The target is a bacterial nuclease: MKKIVLTLLSLLILGTSAAQAETVVFNPNSKIYHKLSCHSAQICKVCIKIDKQEAIKRGGRPCKKCGG

The starting antibody Fv, numbered sequentially along each chain: VH: QVQLQQSGAELARPGASVKLSCKATGYTSTYDYIQWVKQRPGQGMEWIGAILPGLGYTRYTQKFKGKATLTADKSSSTAFMQLRSLASEDSAVYYCARARNTVLLNEIAYWGQGTTLTVSS VL: QAVVTQESALTTSPGETVTLTCRSSTGIAISEYNVNWVQEKPDHLFTGLIGGTSNRLPGVPARFSGSLIGDKAALTITGAQTEDEAIYFCALEYNLLWVFGGGTKLTVL

Predicted complex (target, then binder):
Amino acid sequence: MKKIVLTLLSLLILGTSAAQAETVVFNPNSKIYHKLSCHSAQICKVCIKIDKQEAIKRGGRPCKKCGG
Amino acid sequence: QVQLQQSGAELARPGASVKLSCKATGYTSTYDYIQWVKQRPGQGMEWIGAILPGLGYTRYTQKFKGKATLTADKSSSTAFMQLRSLASEDSAVYYCARARNTVLLNEIAYWGQGTTLTVSS
Amino acid sequence: QAVVTQESALTTSPGETVTLTCRSSTGIAISEYNVNWVQEKPDHLFTGLIGGTSNRLPGVPARFSGSLIGDKAALTITGAQTEDEAIYFCALEYNLLWVFGGGTKLTVL
């Protein structure tokens, strides 16, 4: 269970379905992207809501605190 | 205060293309989405898509992929929608609307006056 | 595909409180949507009223409020006025895709 479930959950978490639908809060200057729930995102005046894959394409890196 | 000025009415033949414009004045952030909406009598409101001018990033409803192309000119604060392969069902009033970009939420706050497109044989 | 359902028409009187509703028929709960309310007056005059489900936009009269009631989004007009006669659309946003409801024609008699 642990190995199989973690492998399937890792594929589902990293899976194409989540990436296709997922949006993030992206700072176009710092190139950091956050989960929508991230506190740093909620106070970021320059941030934009955008597709996660688009943020990554534009050099985006995940927020170290929330994991993006 | 934000105002959206849309281009004037268009008359077109089937098979042609048109390019509609939406000029923003007042607040000039290139990181506010510009939305495009189609309204036909009896058809309600259809969201076509949106553009983020600062990045050139676009989203479309599946129905309008291949029909509509959204672009923007940051220097003139103008967004454009090109509609190709025009047919009678493209006759409608087209609106641009500007989202007020609160960090986590896009709010459709400001609307242009609409552009009427008539496609006739 | 999201189907967004609104009452087709409602009638109220000046001074009364009226509530318009908006429901999505997807598997996504209404609380997951960014709900907007938009007013259309004659000659295609559109005005944003509410964004973020409950945030009144600048310049919008205080009698307009947005909320969630059960599985629906709601626009409440507390003390309706004759100039509130209009068509009211909800628009639902999820992951940068928008769907409009069919609109509610509000009559104030």

All structures and binding effects here are computed estimates, and it would take experiments to confirm them.

What does VL E93I do in CDR-L3? Predicted binding is weaker. The glutamate forms a salt bridge with the target's K49, which an uncharged isoleucine cannot replace. That is a plausible cause, but the mutant cannot be placed reliably on the target, so its contacts are uncertain.

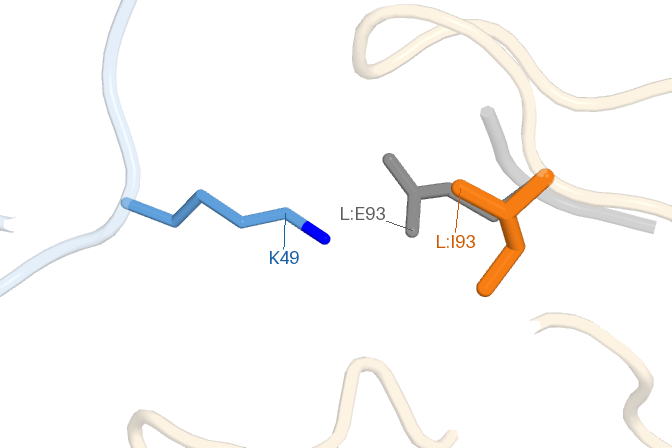
VL E93I beside target K49, with the old side chain in gray, the new one in orange and the target in blue. Throughout, dashed lines are the polar contacts of just the one model drawn; the description keeps to bonds found in a majority of the models.

How does VH L55F fare in CDR-H2? This mutant is expected to be a stronger binder. The leucine rests against target I48 and R58, and its backbone hydrogen-bonds to R58. Phenylalanine keeps all of that and also reaches F26 and I50, so its broad ring probably covers this largely hydrophobic patch better. The swap becomes part of the best design so far.

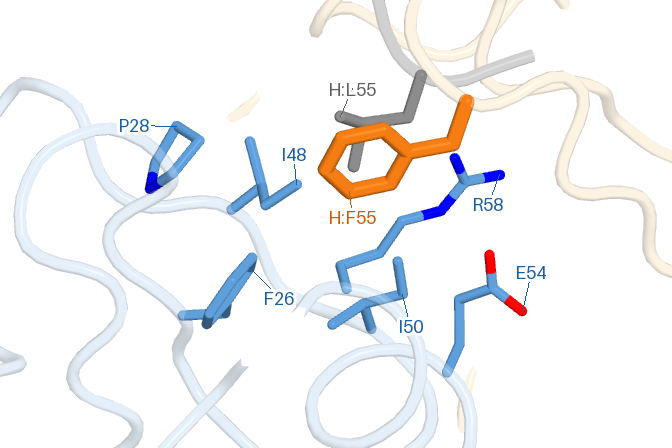
VH L55F with target F26, P28, I48, I50, E54 and R58.

What about VH Y57T, in the same loop? Predicted binding is weaker than for the best design so far. The tyrosine lies across target I50, D51 and E54, whereas threonine offers only a hydrogen bond to E54, and the antibody settles differently. A small polar group seems a poor substitute for the ring's surface, and Y57 stays.

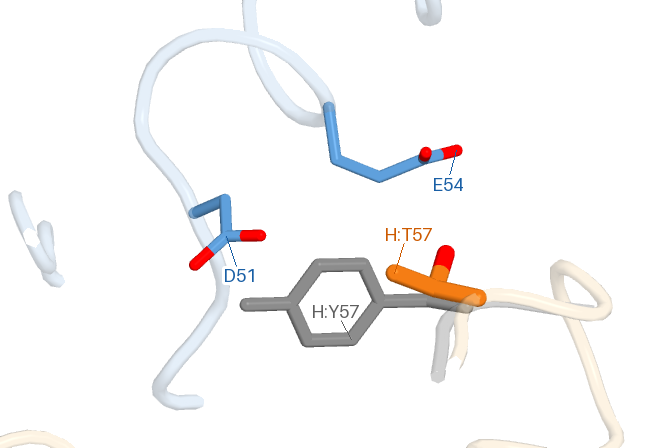
VH Y57T with target D51 and E54.

What happens with VH I108L in CDR-H3? A weaker binder is expected, so the swap is dropped. Neither side chain makes lasting contact with the nuclease, yet the binding position moves: VH V103 leaves target Q42, while VH Y57 gains a hydrogen bond to the backbone of target D51. The altered branching may reshape the loop, though the contacts give no clear explanation.

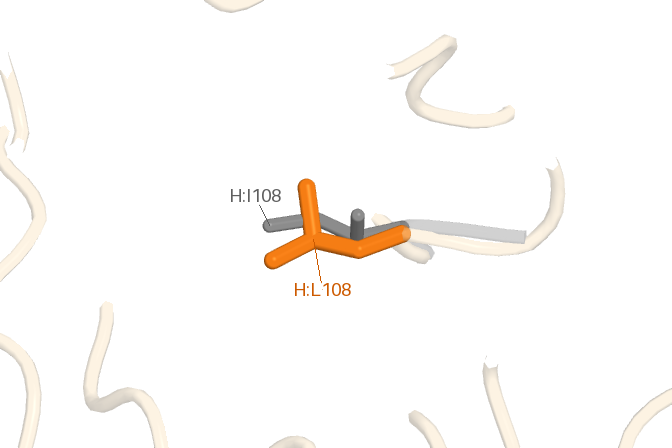
VH I108L, with no target residue close enough to draw.

How does VH P fit at position 105, in the CDR-H3 swap L105P? Predicted binding is stronger. The leucine has no stable contact, and the proline only grazes target K49, but its neighbors change. VH N101 now hydrogen-bonds to the backbone of K49, and the backbones of VH T102 and L104 bond to that lysine too.

In exchange, VH V103 and L104 let go of target Q42, and VH F55 loses target I48. Proline restricts the backbone, so it may hold the loop in a shape that suits K49. The best design so far now carries VH L55F and L105P.

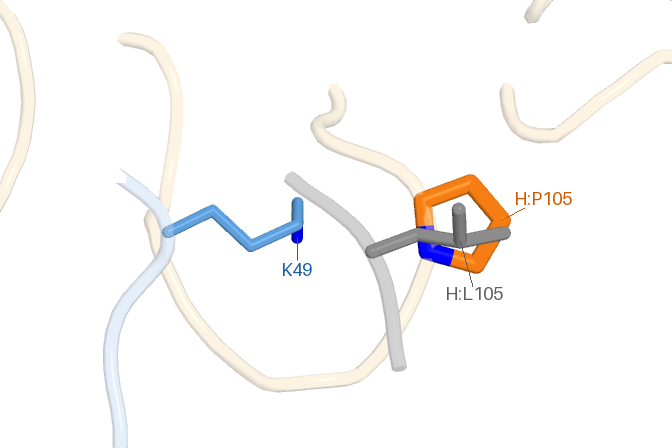
VH L105P with target K49.

What does VH T102V do to this loop? Predicted binding is much weaker. Valine is about the size of threonine but has a methyl in place of the hydroxyl. The residue loses its backbone bond to target K49 and merely brushes C44 and K45. As the antibody moves, VH N101 and L104 lose their bonds to K49 as well, and new packing elsewhere does not compensate. The hydroxyl may help organize the loop, and T102 is retained.

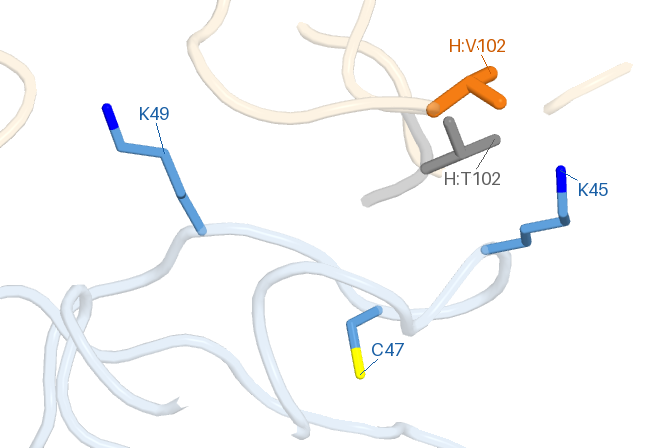
VH T102V with target K45, C47 and K49.

And VL E32I, over in CDR-L1? It is expected to be a much weaker binder and is set aside. Neither residue holds on to the target, so the contacts do not account for the result. The antibody does sit differently, perhaps an indirect effect of replacing a negative charge with a hydrophobic group.

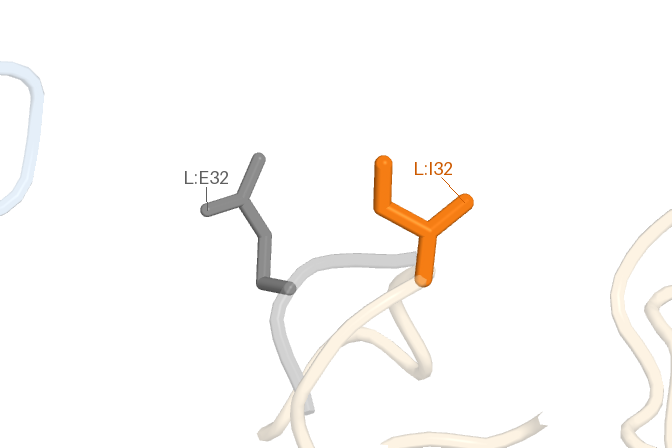
VL E32I, with no target residue near enough to show.

What comes of VH N106G in CDR-H3? Predicted binding is far weaker, and the swap is discarded. The asparagine hydrogen-bonds to target K49, while glycine makes no lasting contact. The antibody repositions, and VH N101 and T102 also lose their bonds to K49, although CDR-H2 gains some packing. Glycine's flexibility may loosen the whole loop.

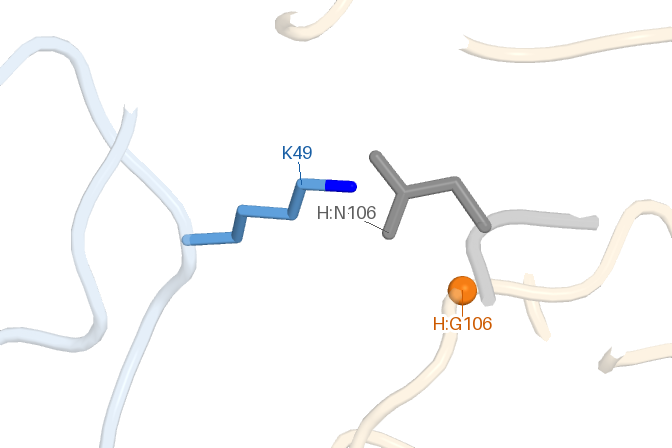
VH N106G with target K49.

How does VH L104R compare? Predicted binding is about the same, so leucine stays. Both residues hydrogen-bond to target K49 through their backbone. That bond needs no particular side chain, which probably explains why such different chemistry is tolerated.

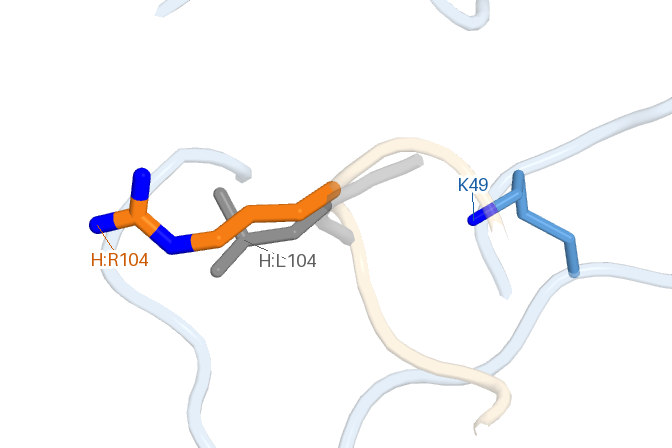
VH L104R with target K49.

What is the effect of VH Y33I in CDR-H1? This mutant is expected to be a weaker binder and is not kept. Tyrosine hydrogen-bonds to the backbone of target K49, which isoleucine's side chain cannot do. The interface also slides: VH Y31 moves from target P28 to V46, and VH F55 trades target F26 and R58 for P28. The tyrosine appears to keep its neighbors aligned.

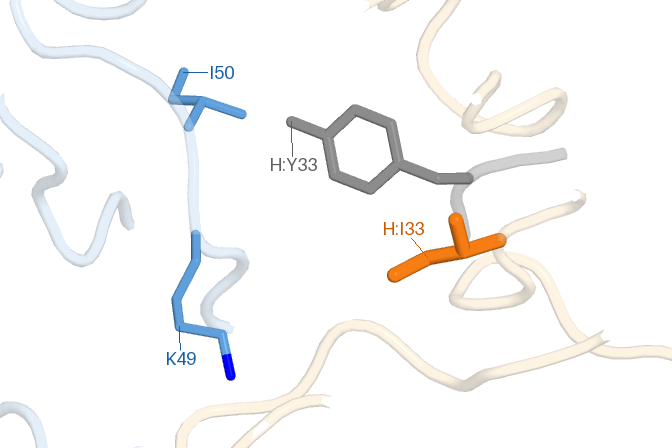
VH Y33I with target K49 and I50.

What about VH T102I? Predicted binding is much weaker. Isoleucine nestles against target I48, but the residue's backbone bond to K49 disappears, along with those made by VH N101, L104 and N106. The repositioned antibody gains salt bridges from VH R59 to target D51 and from VL E93 to target K49, without making up the loss. Valine and isoleucine both share threonine's branching, which points to the hydroxyl as the reason to keep T102.

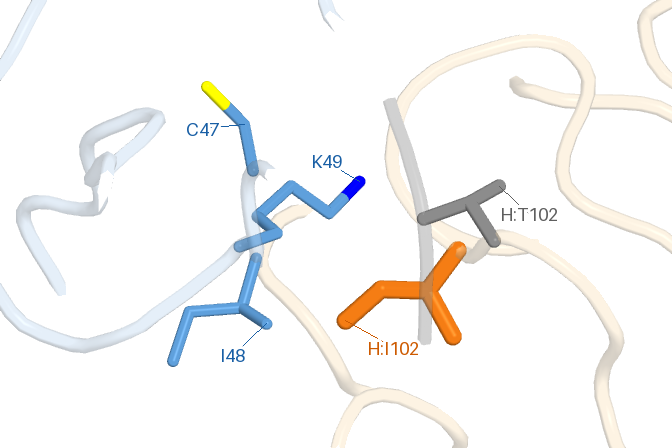
VH T102I with target C47, I48 and K49.

How does VH Y33H fare? A weaker binder is expected, and Y33 remains. Histidine is aromatic and can form hydrogen bonds, yet it misses the backbone of target K49, and VH Y31 and F55 change partners just as they do with isoleucine. The position seems to need tyrosine's reach, with a hydroxyl at the far end of the ring.

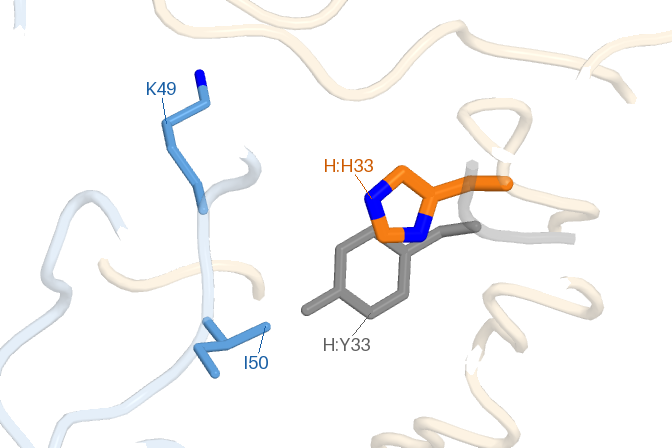
VH Y33H with target K49 and I50.

What happens with VH N106F? Predicted binding is far weaker, so this swap is left behind. The ring leans on target K49 where asparagine makes a hydrogen bond. The antibody shifts, and the backbones of VH T102 and L104 lose the lysine, even as VL E93 forms a salt bridge with it. A bulky hydrophobic group probably crowds the loop around K49.

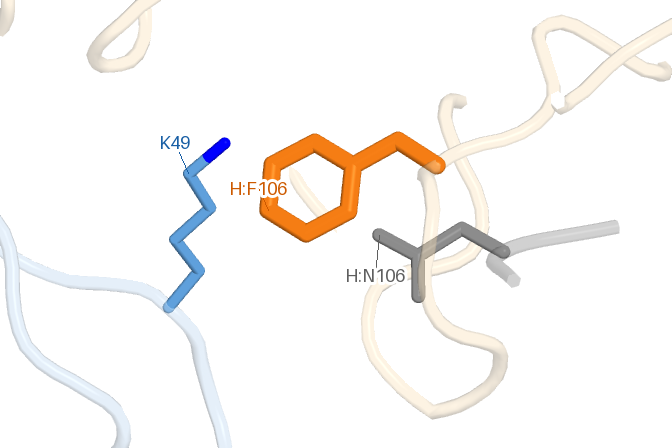
VH N106F with target K49.

And VH N106T, at the same position? Predicted binding is essentially unchanged, and asparagine is retained. Threonine only skims target K49, while a shift brings VH V103 against target V25. The direct hydrogen bond therefore looks dispensable. Taken with glycine and phenylalanine, this suggests that a small polar side chain matters because it preserves the surrounding loop's bonds to K49.

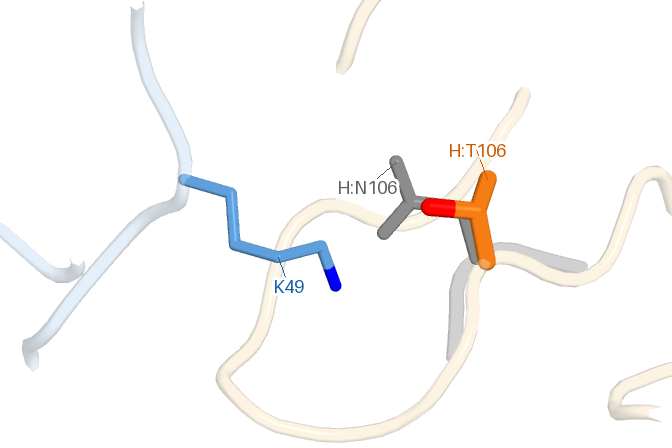
VH N106T with target K49.

What does VH G54A do in CDR-H2? The mutant is expected to be a stronger binder. Neither glycine nor alanine makes steady contact with the nuclease, but the antibody adjusts and neighboring VH F55 regains target I48. Alanine allows fewer backbone shapes, so it may steady the loop that presents the ring. It joins VH L55F and L105P in the best design so far.

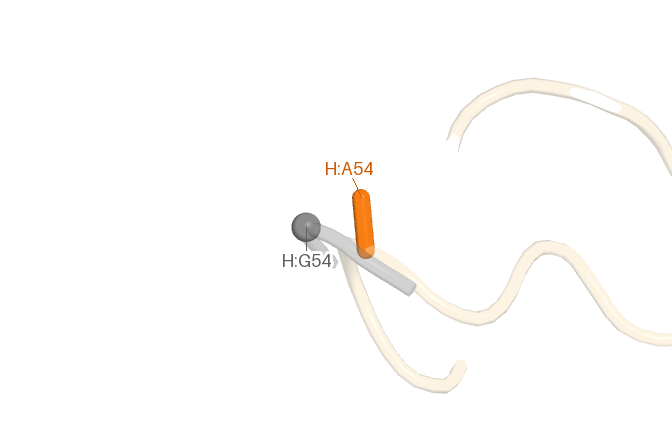
VH G54A, with no target residue within drawing range.

How does VH Y57F compare? Predicted binding stays about level, so tyrosine is kept. Phenylalanine still covers target I50, D51 and E54 but gives up tyrosine's hydrogen bond to D51. After a shift, VH R59 forms a salt bridge with that aspartate, which may offset the loss. Alongside the threonine mutant, this suggests that the ring matters more than the hydroxyl.

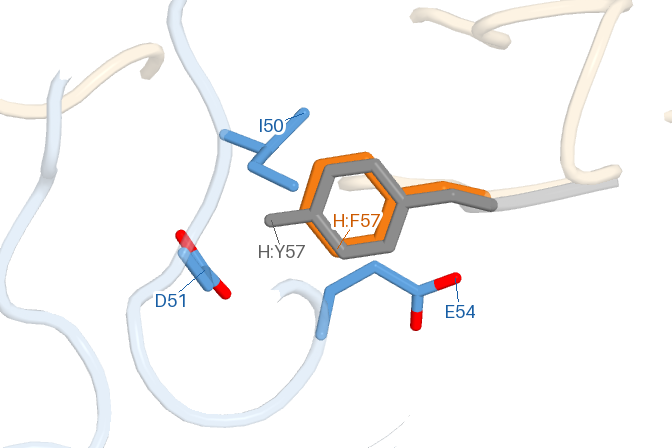
VH Y57F with target I50, D51 and E54.

What comes of VL E32D? It is expected to bind about as well as the best design so far, which stays as it is. Like glutamate, the shorter aspartate has no lasting target contact. Since isoleucine fares so differently, negative charge or simply polarity may matter here, though no direct interaction shows why.

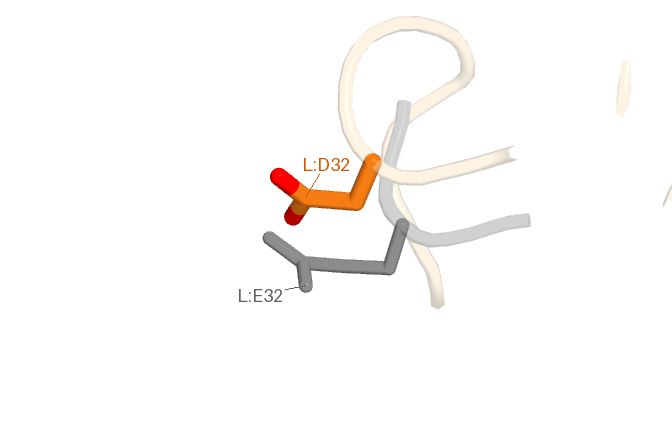
VL E32D, with no target residue close enough to appear.

The best design overall carries VH G54A, L55F and L105P. Its interface is modelled with confidence, and its predicted binding is much stronger than that of the starting antibody.

Its sequence is: VH: QVQLQQSGAELARPGASVKLSCKATGYTSTYDYIQWVKQRPGQGMEWIGAILPAFGYTRYTQKFKGKATLTADKSSSTAFMQLRSLASEDSAVYYCARARNTVLPNEIAYWGQGTTLTVSS VL: QAVVTQESALTTSPGETVTLTCRSSTGIAISEYNVNWVQEKPDHLFTGLIGGTSNRLPGVPARFSGSLIGDKAALTITGAQTEDEAIYFCALEYNLLWVFGGGTKLTVL

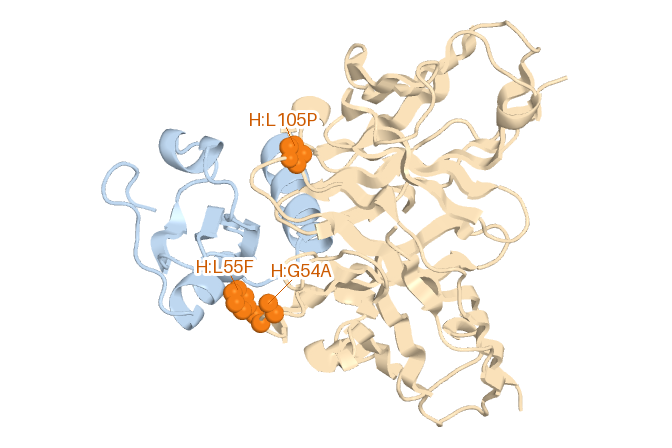
The whole final complex, with the target in pale blue, the antibody in pale orange and the side chains that differ from the start as orange spheres.

The predictions favor a binder built around the target strand running from I48 to D51, with K49 at its center. VH Y33 and N101 hydrogen-bond to that lysine's backbone, while VH N106 and the backbones of VH T102 and L104 also engage the residue. This arrangement does best with tyrosine at VH 33, threonine at 102, proline at 105 and a small polar residue at 106. Position 104 accepts either leucine or arginine.

Beside it, the models favor aromatic rings: phenylalanine at VH 55 against target F26, I48 and R58, helped by alanine at 54, and tyrosine or phenylalanine at VH 57 over target I50, D51 and E54. VH Y31 against target P28 and I48, and VL N95 and L96 around target T23, also contribute contacts, though no swap tests them.

The changes to avoid, by these predictions, are hydrophobic replacements at VH 102, glycine or a bulky ring at VH 106, shorter side chains at VH 33 and loss of the ring at VH 57. Residues with no direct contact in the final model deserve care too: the predictions favor keeping isoleucine at VH 108, an acidic residue at VL 32 and, less certainly, glutamate at VL 93.